The starting design was a 69-residue minibinder, with two helices joined by an acidic loop and a short strand. It had no well-defined placement on its target, a hydrogenase. All structures and outcomes here were computed, and none was tested at the bench.

Target sequence: MAEYVKKIGVIAYIRKEAKEAQSAFEELGGESGIIAEAYEDLASELEDFPAAEVAPVRHGRWEEADWVEPDYSGFELIRTPKAAWRCSRCCNCFKKELLWKDNYCPNCGARMDGAE

Starting binder: DDDFEEALRAYIELARVFRRFQDAFRKFRASDDGDDDDEYIDVRSLKRVMDRKFAALRDKIRRRIRRRE

This is the structural model for those sequences.
Amino acid sequence: MAEYVKKIGVIAYIRKEAKEAQSAFEELGGESGIIAEAYEDLASELEDFPAAEVAPVRHGRWEEADWVEPDYSGFELIRTPKAAWRCSRCCNCFKKELLWKDNYCPNCGARMDGAE
Amino acid sequence: DDDFEEALRAYIELARVFRRFQDAFRKFRASDDGDDDDEYIDVRSLKRVMDRKFAALRDKIRRRIRRRE
């Protein structure tokens, strides 16, 4: 399973280290200036780093459901028993004949493995 | 001599920093109670960025050391 970290937290940590290295450079000189520059450069690159398009993986399962659609007139609803799969995460329904038991919900992107 | 030693110490300290960051990643892991608006970085991608930046700085330090030769 891929691991993720909060971008703001990582950047704040690195910038704290950069400030500590800069203070040490101002007091003692030497290699601390190179280190402070390296920390700040890393923090700046991470600020521009594209955020992951995926939050922590969401999991769902396909649930059997009735398919509901308006009739030709639009005044009544036609319910076809057990003709749909419903995503347990977003509750969107798909006709069974149009869904190939996808491993991911086409609407919300949840992984359809029933894991927690 | 002083520039050479300074560059070598900076290189060693950067290696120590890299190891510390790997340990610190656990403190920033995503959790179930996180805000949905939070931005995240994949740990593999973060490691790749860090490796690239430290390699570039290592090459900069190597060039300073070679000038003494």

Each variant was built on, and compared with, the best design up to that point, called the parent.

## Variant 1: position 24

p.Ala24Ser versus the parent was a tie in predicted binding. The mutation added a hydroxyl to a small side chain in the binder's first helix. The binder's placement stayed uncertain, so there were no reliable contacts to interpret.

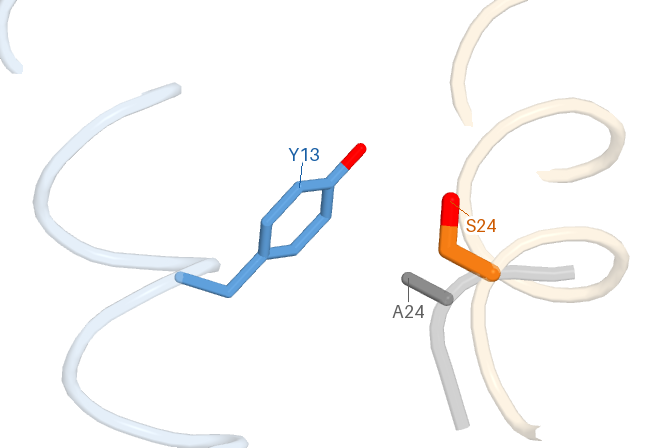
The site of p.Ala24Ser near target Tyr13, with the old side chain in gray, the new one in orange and the target in blue. Each close-up shows one of several predicted models, with close polar atoms joined by dashes; the text goes by what most predictions agree on, which may be fewer bonds.

## Variant 2: position 30

I'd call p.Ala30Phe neutral for predicted binding. The new ring, in the binder's loop, lay against target Pro56 and Val57. That was a reasonable hydrophobic pairing, but it brought no overall advantage and was not kept.

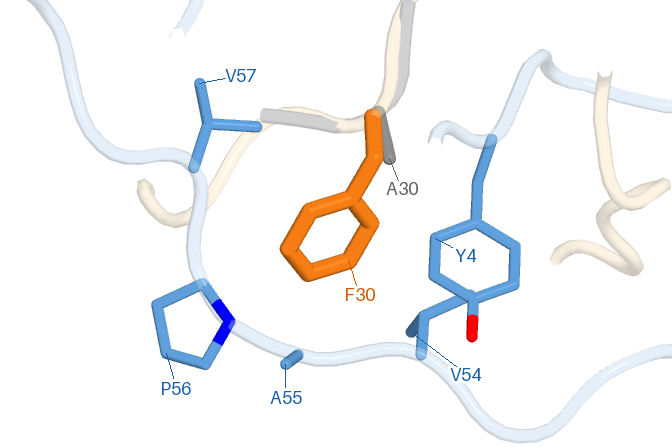
p.Ala30Phe with the old binder laid onto the new pose, beside target Tyr4 and Val54 through Val57.

## Variant 3: position 49

In the model, p.Val49Phe left the binder no more or less sticky toward the target. Putting an aromatic ring in the second helix did not settle the pose, and the starting design remained the parent.

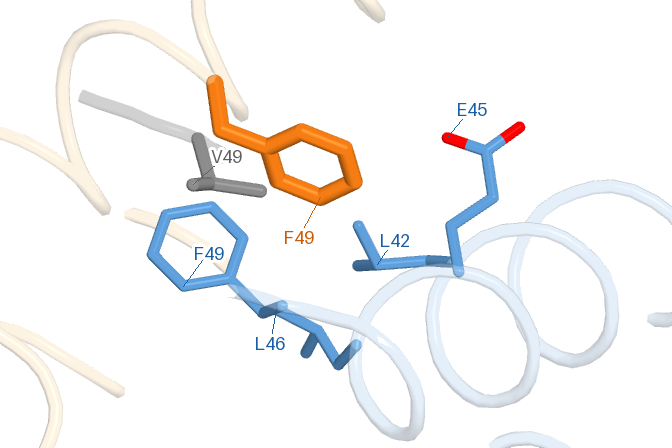
p.Val49Phe with target Leu42, Glu45, Leu46 and Phe49.

## Variant 4: position 38

Set against the parent, p.Asp38Trp came out level in predicted binding. It traded one of the loop's negative charges for a large aromatic surface, yet the binder still found no convincing place to sit.

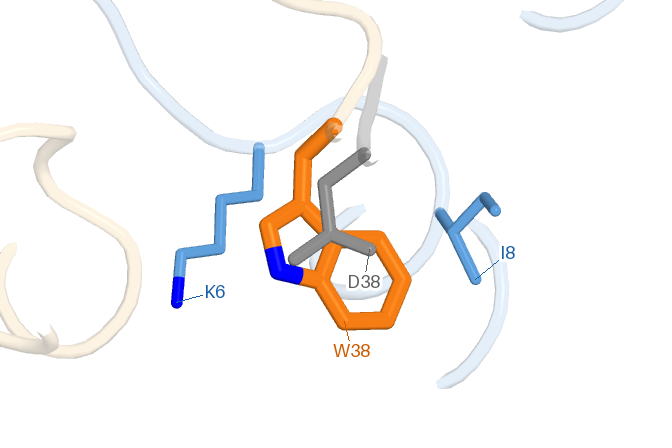
p.Asp38Trp with target Lys6 and Ile8.

## Variant 5: position 49

I'd call p.Val49Ile a winner for predicted binding, and it became the parent. The binder now had a defined pose, with Ile49 resting against target Glu45, Leu46 and Phe49. Isoleucine keeps valine's branched shape and reaches one carbon farther. Since phenylalanine had not helped, I suspect that fit mattered here more than added hydrophobic bulk.

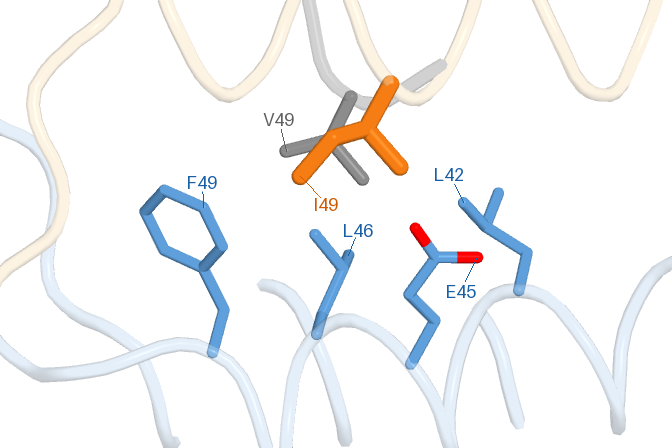
p.Val49Ile with target Leu42, Glu45, Leu46 and Phe49.

## Variant 6: positions 20 and 54

Together, p.Arg20His and p.Phe54Ser left the modelled grip on the target about the same. Binder Arg20, in the first helix, had formed a salt bridge with target Glu17, whereas the shorter, mostly neutral histidine made no lasting contact. Position 54, in the second helix, held no steady contact before or after, and binder Leu57 came away from target Ala38. These losses had no evident cost, but neither mutation was kept.

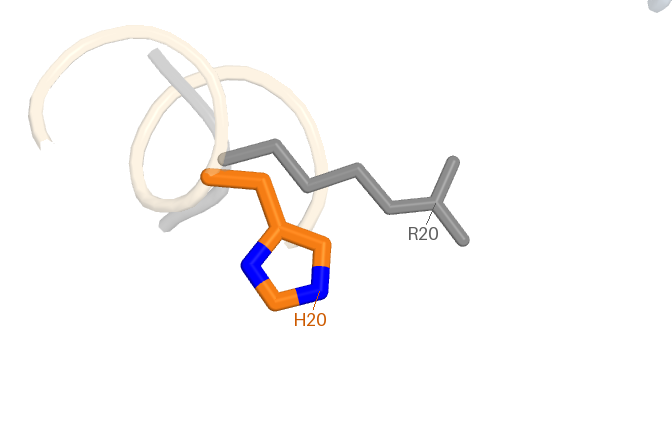
p.Arg20His with the old binder laid onto the new pose and no target residue near enough to draw.

## Variant 7: position 61

p.Ile61Gly and the parent tied in predicted binding. Neither side chain engaged the target consistently from this spot in the second helix. Elsewhere, binder Leu57 and Arg64 lost their packing on target Ala38 and Ile34, while binder Ala10 picked up target Ile34 and binder Leu14 met target Ala38 and Tyr39. The first helix may have compensated for the second. Ile61 stayed.

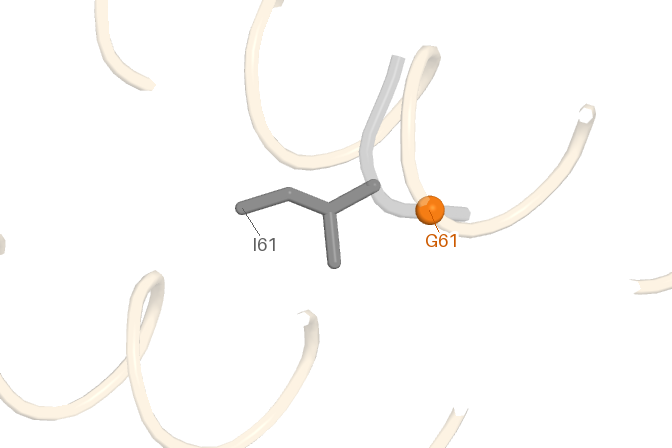
p.Ile61Gly with the old binder laid onto the new pose and no target residue within drawing range.

## Variant 8: position 43

I'd call p.Val43Glu a big winner for predicted binding, and it was carried forward. At the start of the second helix, both residues made a backbone hydrogen bond with target Glu3, but the packing shifted from target Glu3 and Tyr4 to Glu3 and Val5. Binder Arg29 also reached target Val5, while binder Phe21 left target Leu42.

The new carboxylate sat close to that of target Glu3, which should be repulsive, so the contacts did not readily explain so large a gain. Glutamate often stabilizes the first turn of a helix, and that may have contributed.

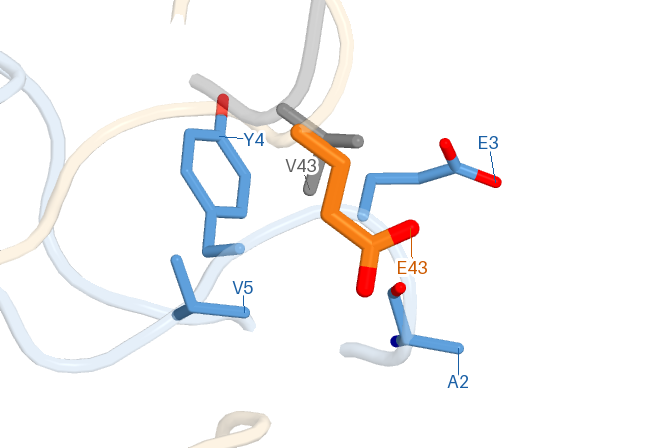
p.Val43Glu with target Ala2, Glu3, Tyr4 and Val5.

## Variant 9: position 30

p.Ala30Val made no real difference to how tightly the binder was expected to stick, and was set aside. Alanine and valine both packed against target Tyr4 and hydrogen-bonded to it through the backbone. With phenylalanine also neutral earlier, extra bulk seemed to offer little at this loop position.

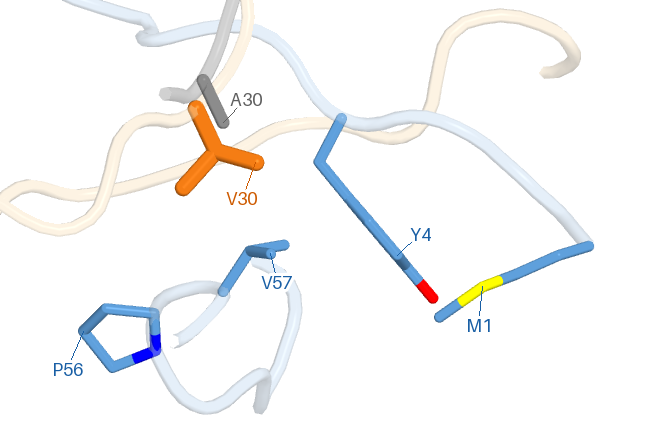
p.Ala30Val with target Met1, Tyr4, Pro56 and Val57.

## Variant 10: position 13

Between p.Glu13Tyr and the parent, the advantage in predicted binding went to the parent. Binder Glu13, in the first helix, had no stable partner on the target, while the tyrosine lay against target Leu28 and Ile35. Binder Leu14 also gained target Ile35, and binder Arg29 gained target Glu3. These additions did not account for the decline: more contact need not mean a better design.

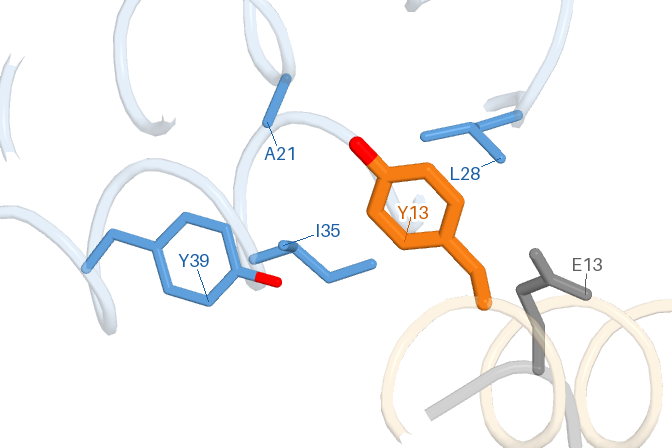
p.Glu13Tyr with target Ala21, Leu28, Ile35 and Tyr39.

## Variant 11: positions 41 and 48

I'd call the pairing of p.Ile41Phe and p.Arg48Met a heavy loser for predicted binding. In the binder's strand, Phe41 kept isoleucine's backbone hydrogen bond to target Val5 and its packing on target Lys7 and Phe49, and added target Leu46. In the second helix, Arg48 had only grazed target Phe49, and methionine made no steady contact.

Binder Phe21 and Asp36 gained contacts, but binder Arg29, Asp38 and Lys60 lost theirs with target Val5, Lys6 and Ile34, respectively. The ring may have unsettled the strand's surroundings, though neither mutation was tested alone. Both were dropped.

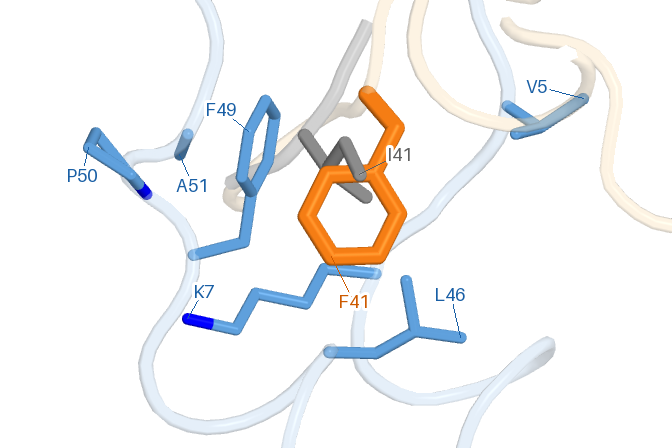
p.Ile41Phe with target Val5, Lys7, Leu46, Phe49, Pro50 and Ala51.

## Variant 12: positions 3 and 53

In the model, p.Asp3Arg with p.Lys53Arg made the binder stickier, and both entered the parent. Near the binder's N-terminus, Arg3 just brushed target Gly30, where aspartate had made no regular contact. In the second helix, Lys53 had formed salt bridges with target Asp41 and Glu45. Arg53 kept the bridge to Glu45 and the packing on target Leu42 and Glu45, but now simply lay against Asp41.

Arginine's broad tip may have suited that surface, or the more positive net charge may have complemented the acidic target helix. The credit could not be divided between the mutations.

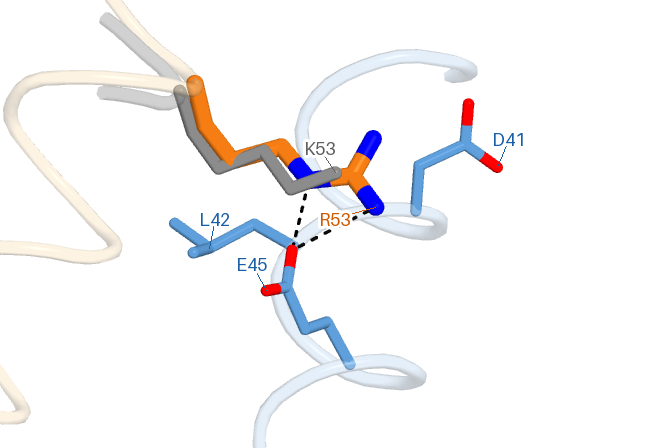
p.Lys53Arg with target Asp41, Leu42 and Glu45.

## Variant 13: position 13

Tried against the new parent, p.Glu13Tyr gave a tie in predicted binding. Glutamate again had no steady partner, and this time the tyrosine reached only target Leu28, while binder Ile61 gained target Ile35. The mutation's effect apparently depended on its background, but it helped in neither, so Glu13 stayed.

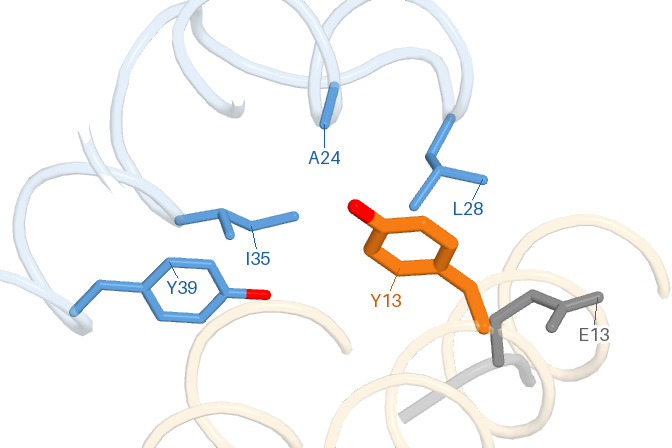
p.Glu13Tyr with the old binder laid onto the new pose, beside target Ala24, Leu28, Ile35 and Tyr39.

## Variant 14: position 10

I'd call p.Ala10Met neutral for predicted binding, and it was not retained. Despite its length, methionine only skimmed target Ile35, as alanine had, suggesting that this first-helix position lay at the rim of the interface. Binder Asp32 gained a backbone hydrogen bond to target Arg89 without evident benefit.

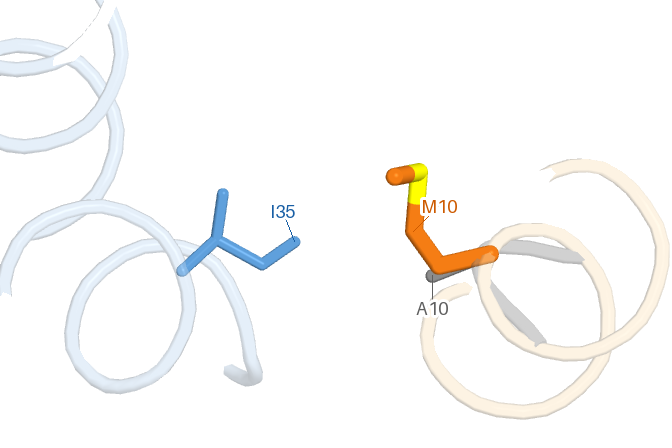
p.Ala10Met with the old binder laid onto the new pose, beside target Ile35.

## Variant 15: positions 24 and 50

Combining p.Ala24Tyr and p.Met50Ile left the binder far less sticky in the model, and both were discarded. Binder Ala24 had nestled against target Tyr13, a contact tyrosine failed to keep. In the second helix, Ile50 still met target Leu42, as methionine had.

Binder Phe21 lost target Glu17 and Tyr39, binder Phe25 lost target Tyr13 and gained Val5, and binder Phe54 gained target Tyr39. My guess is that a ring in alanine's small space displaced the first helix, but the isoleucine could also have been responsible.

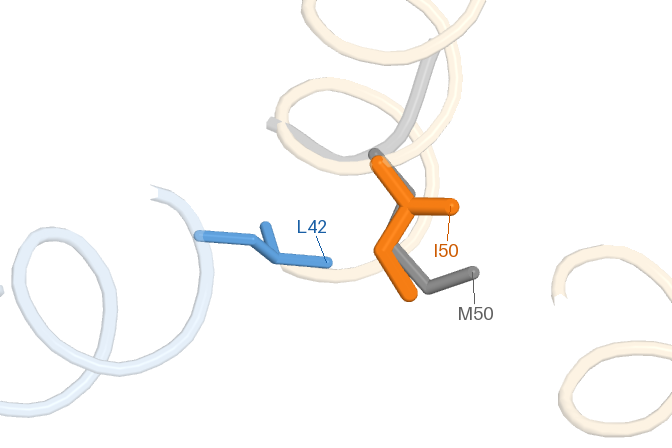
p.Met50Ile with target Leu42.

## Variant 16: position 29

p.Arg29Leu versus the parent went to the parent by a wide margin in predicted binding. Leucine preserved this loop residue's packing on target Val5 but could not replace its salt bridge to target Glu3. Binder Phe21 and Phe25 shifted as in the previous variant, while binder Glu13 and Val17 picked up target Ile35 and Tyr39. I infer that the arginine helped anchor the end of the first helix, perhaps also offsetting the repulsion between binder Glu43 and target Glu3.

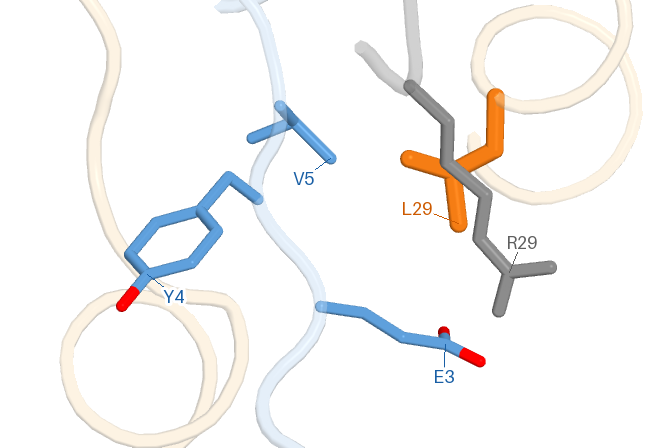
p.Arg29Leu with target Glu3, Tyr4 and Val5.

## Variant 17: position 50

I'd call p.Met50Glu a major loser for predicted binding, and it was dropped. Binder Met50 had rested on target Leu42, which glutamate scarcely reached. The mutation probably cost twice, by removing hydrophobic packing and by bringing a negative charge toward a target helix that already carried Asp41 and Glu45.

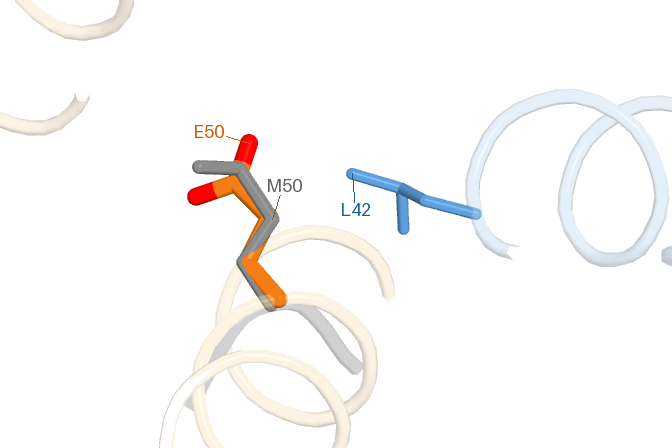
p.Met50Glu with the old binder laid onto the new pose, beside target Leu42.

## Variant 18: position 64

With p.Arg64His, the binder was predicted to stick better, and the variant became the parent. Late in the second helix, arginine had packed on target Glu31 and Ile34 and formed a salt bridge with Glu31. Histidine kept only Ile34. Binder Ile61 gained target Ile35, while binder Glu39 lost its salt bridge to target Lys7. The compact ring may have let the helix settle against the target's isoleucines, although the contacts gave no firm explanation.

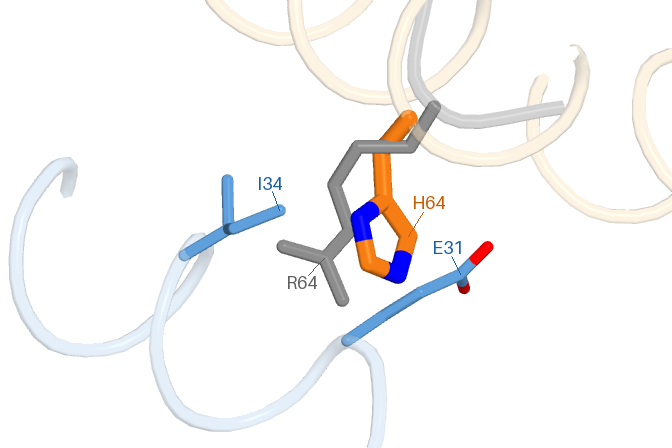
p.Arg64His with the old binder laid onto the new pose, beside target Glu31 and Ile34.

## Variant 19: positions 21 and 42

p.Phe21Ile plus p.Asp42Arg fell far behind the parent in predicted binding and was rejected. Binder Phe21 had spanned target Tyr13, Ile14, Glu17 and Tyr39, whereas isoleucine reached only Tyr13 and Ile14. In the strand, position 42 lay against target Tyr4 with either charge.

Binder Arg20 lost its hydrogen bond to target Tyr13, and binder Phe25 lost target Val10 and Tyr13, though binder Glu13 and Val17 gained target Ile35 and Tyr39. The missing ring seemed the likelier cause, but the charge reversal could not be excluded.

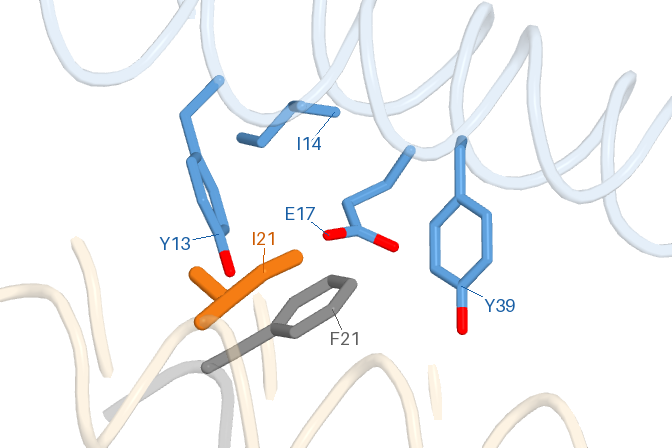
p.Phe21Ile with target Tyr13, Ile14, Glu17 and Tyr39.

## The resulting design

The best design was variant 18, carrying p.Asp3Arg, p.Val43Glu, p.Val49Ile, p.Lys53Arg and p.Arg64His. It had a confidently modelled interface and far better predicted binding than the start.

Final binder: DDRFEEALRAYIELARVFRRFQDAFRKFRASDDGDDDDEYIDERSLKRIMDRRFAALRDKIRRHIRRRE

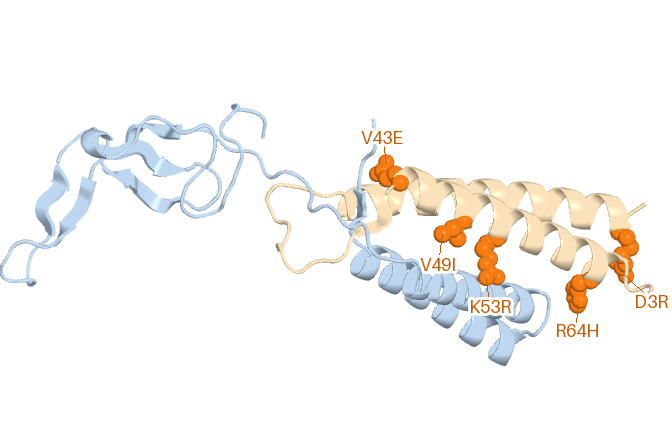
The final complex, with the target in pale blue, the binder in pale orange and the mutated side chains as orange spheres.

The predictions favored a binder that held three neighboring surfaces. In its first helix, aromatic Phe21, Phe25 and Phe28 and small Ala24 covered the patch around target Val10, Tyr13 and Ile14. Its loop and strand made backbone hydrogen bonds along target Glu3 to Lys7, supported by Ile41, a positive side chain at 29 and, unexpectedly, glutamate at 43. Its second helix needed aliphatic side chains, with Ile49 against target Leu46 and Phe49, Met50 against target Leu42, and Leu57 near target Ile34 and Ile35. Basic residues at binder positions 52, 53 and 60 met target Glu45 and Glu37, while histidine was preferred to arginine at 64.

The predictions argued against a negative charge at binder position 50 or leucine in place of Arg29. Less certainly, because these mutations came in pairs, they disfavored large rings at 24 or 41 and losing the ring at 21. Extra bulk at 10, 13 or 30 brought no predicted benefit, even where it added contact.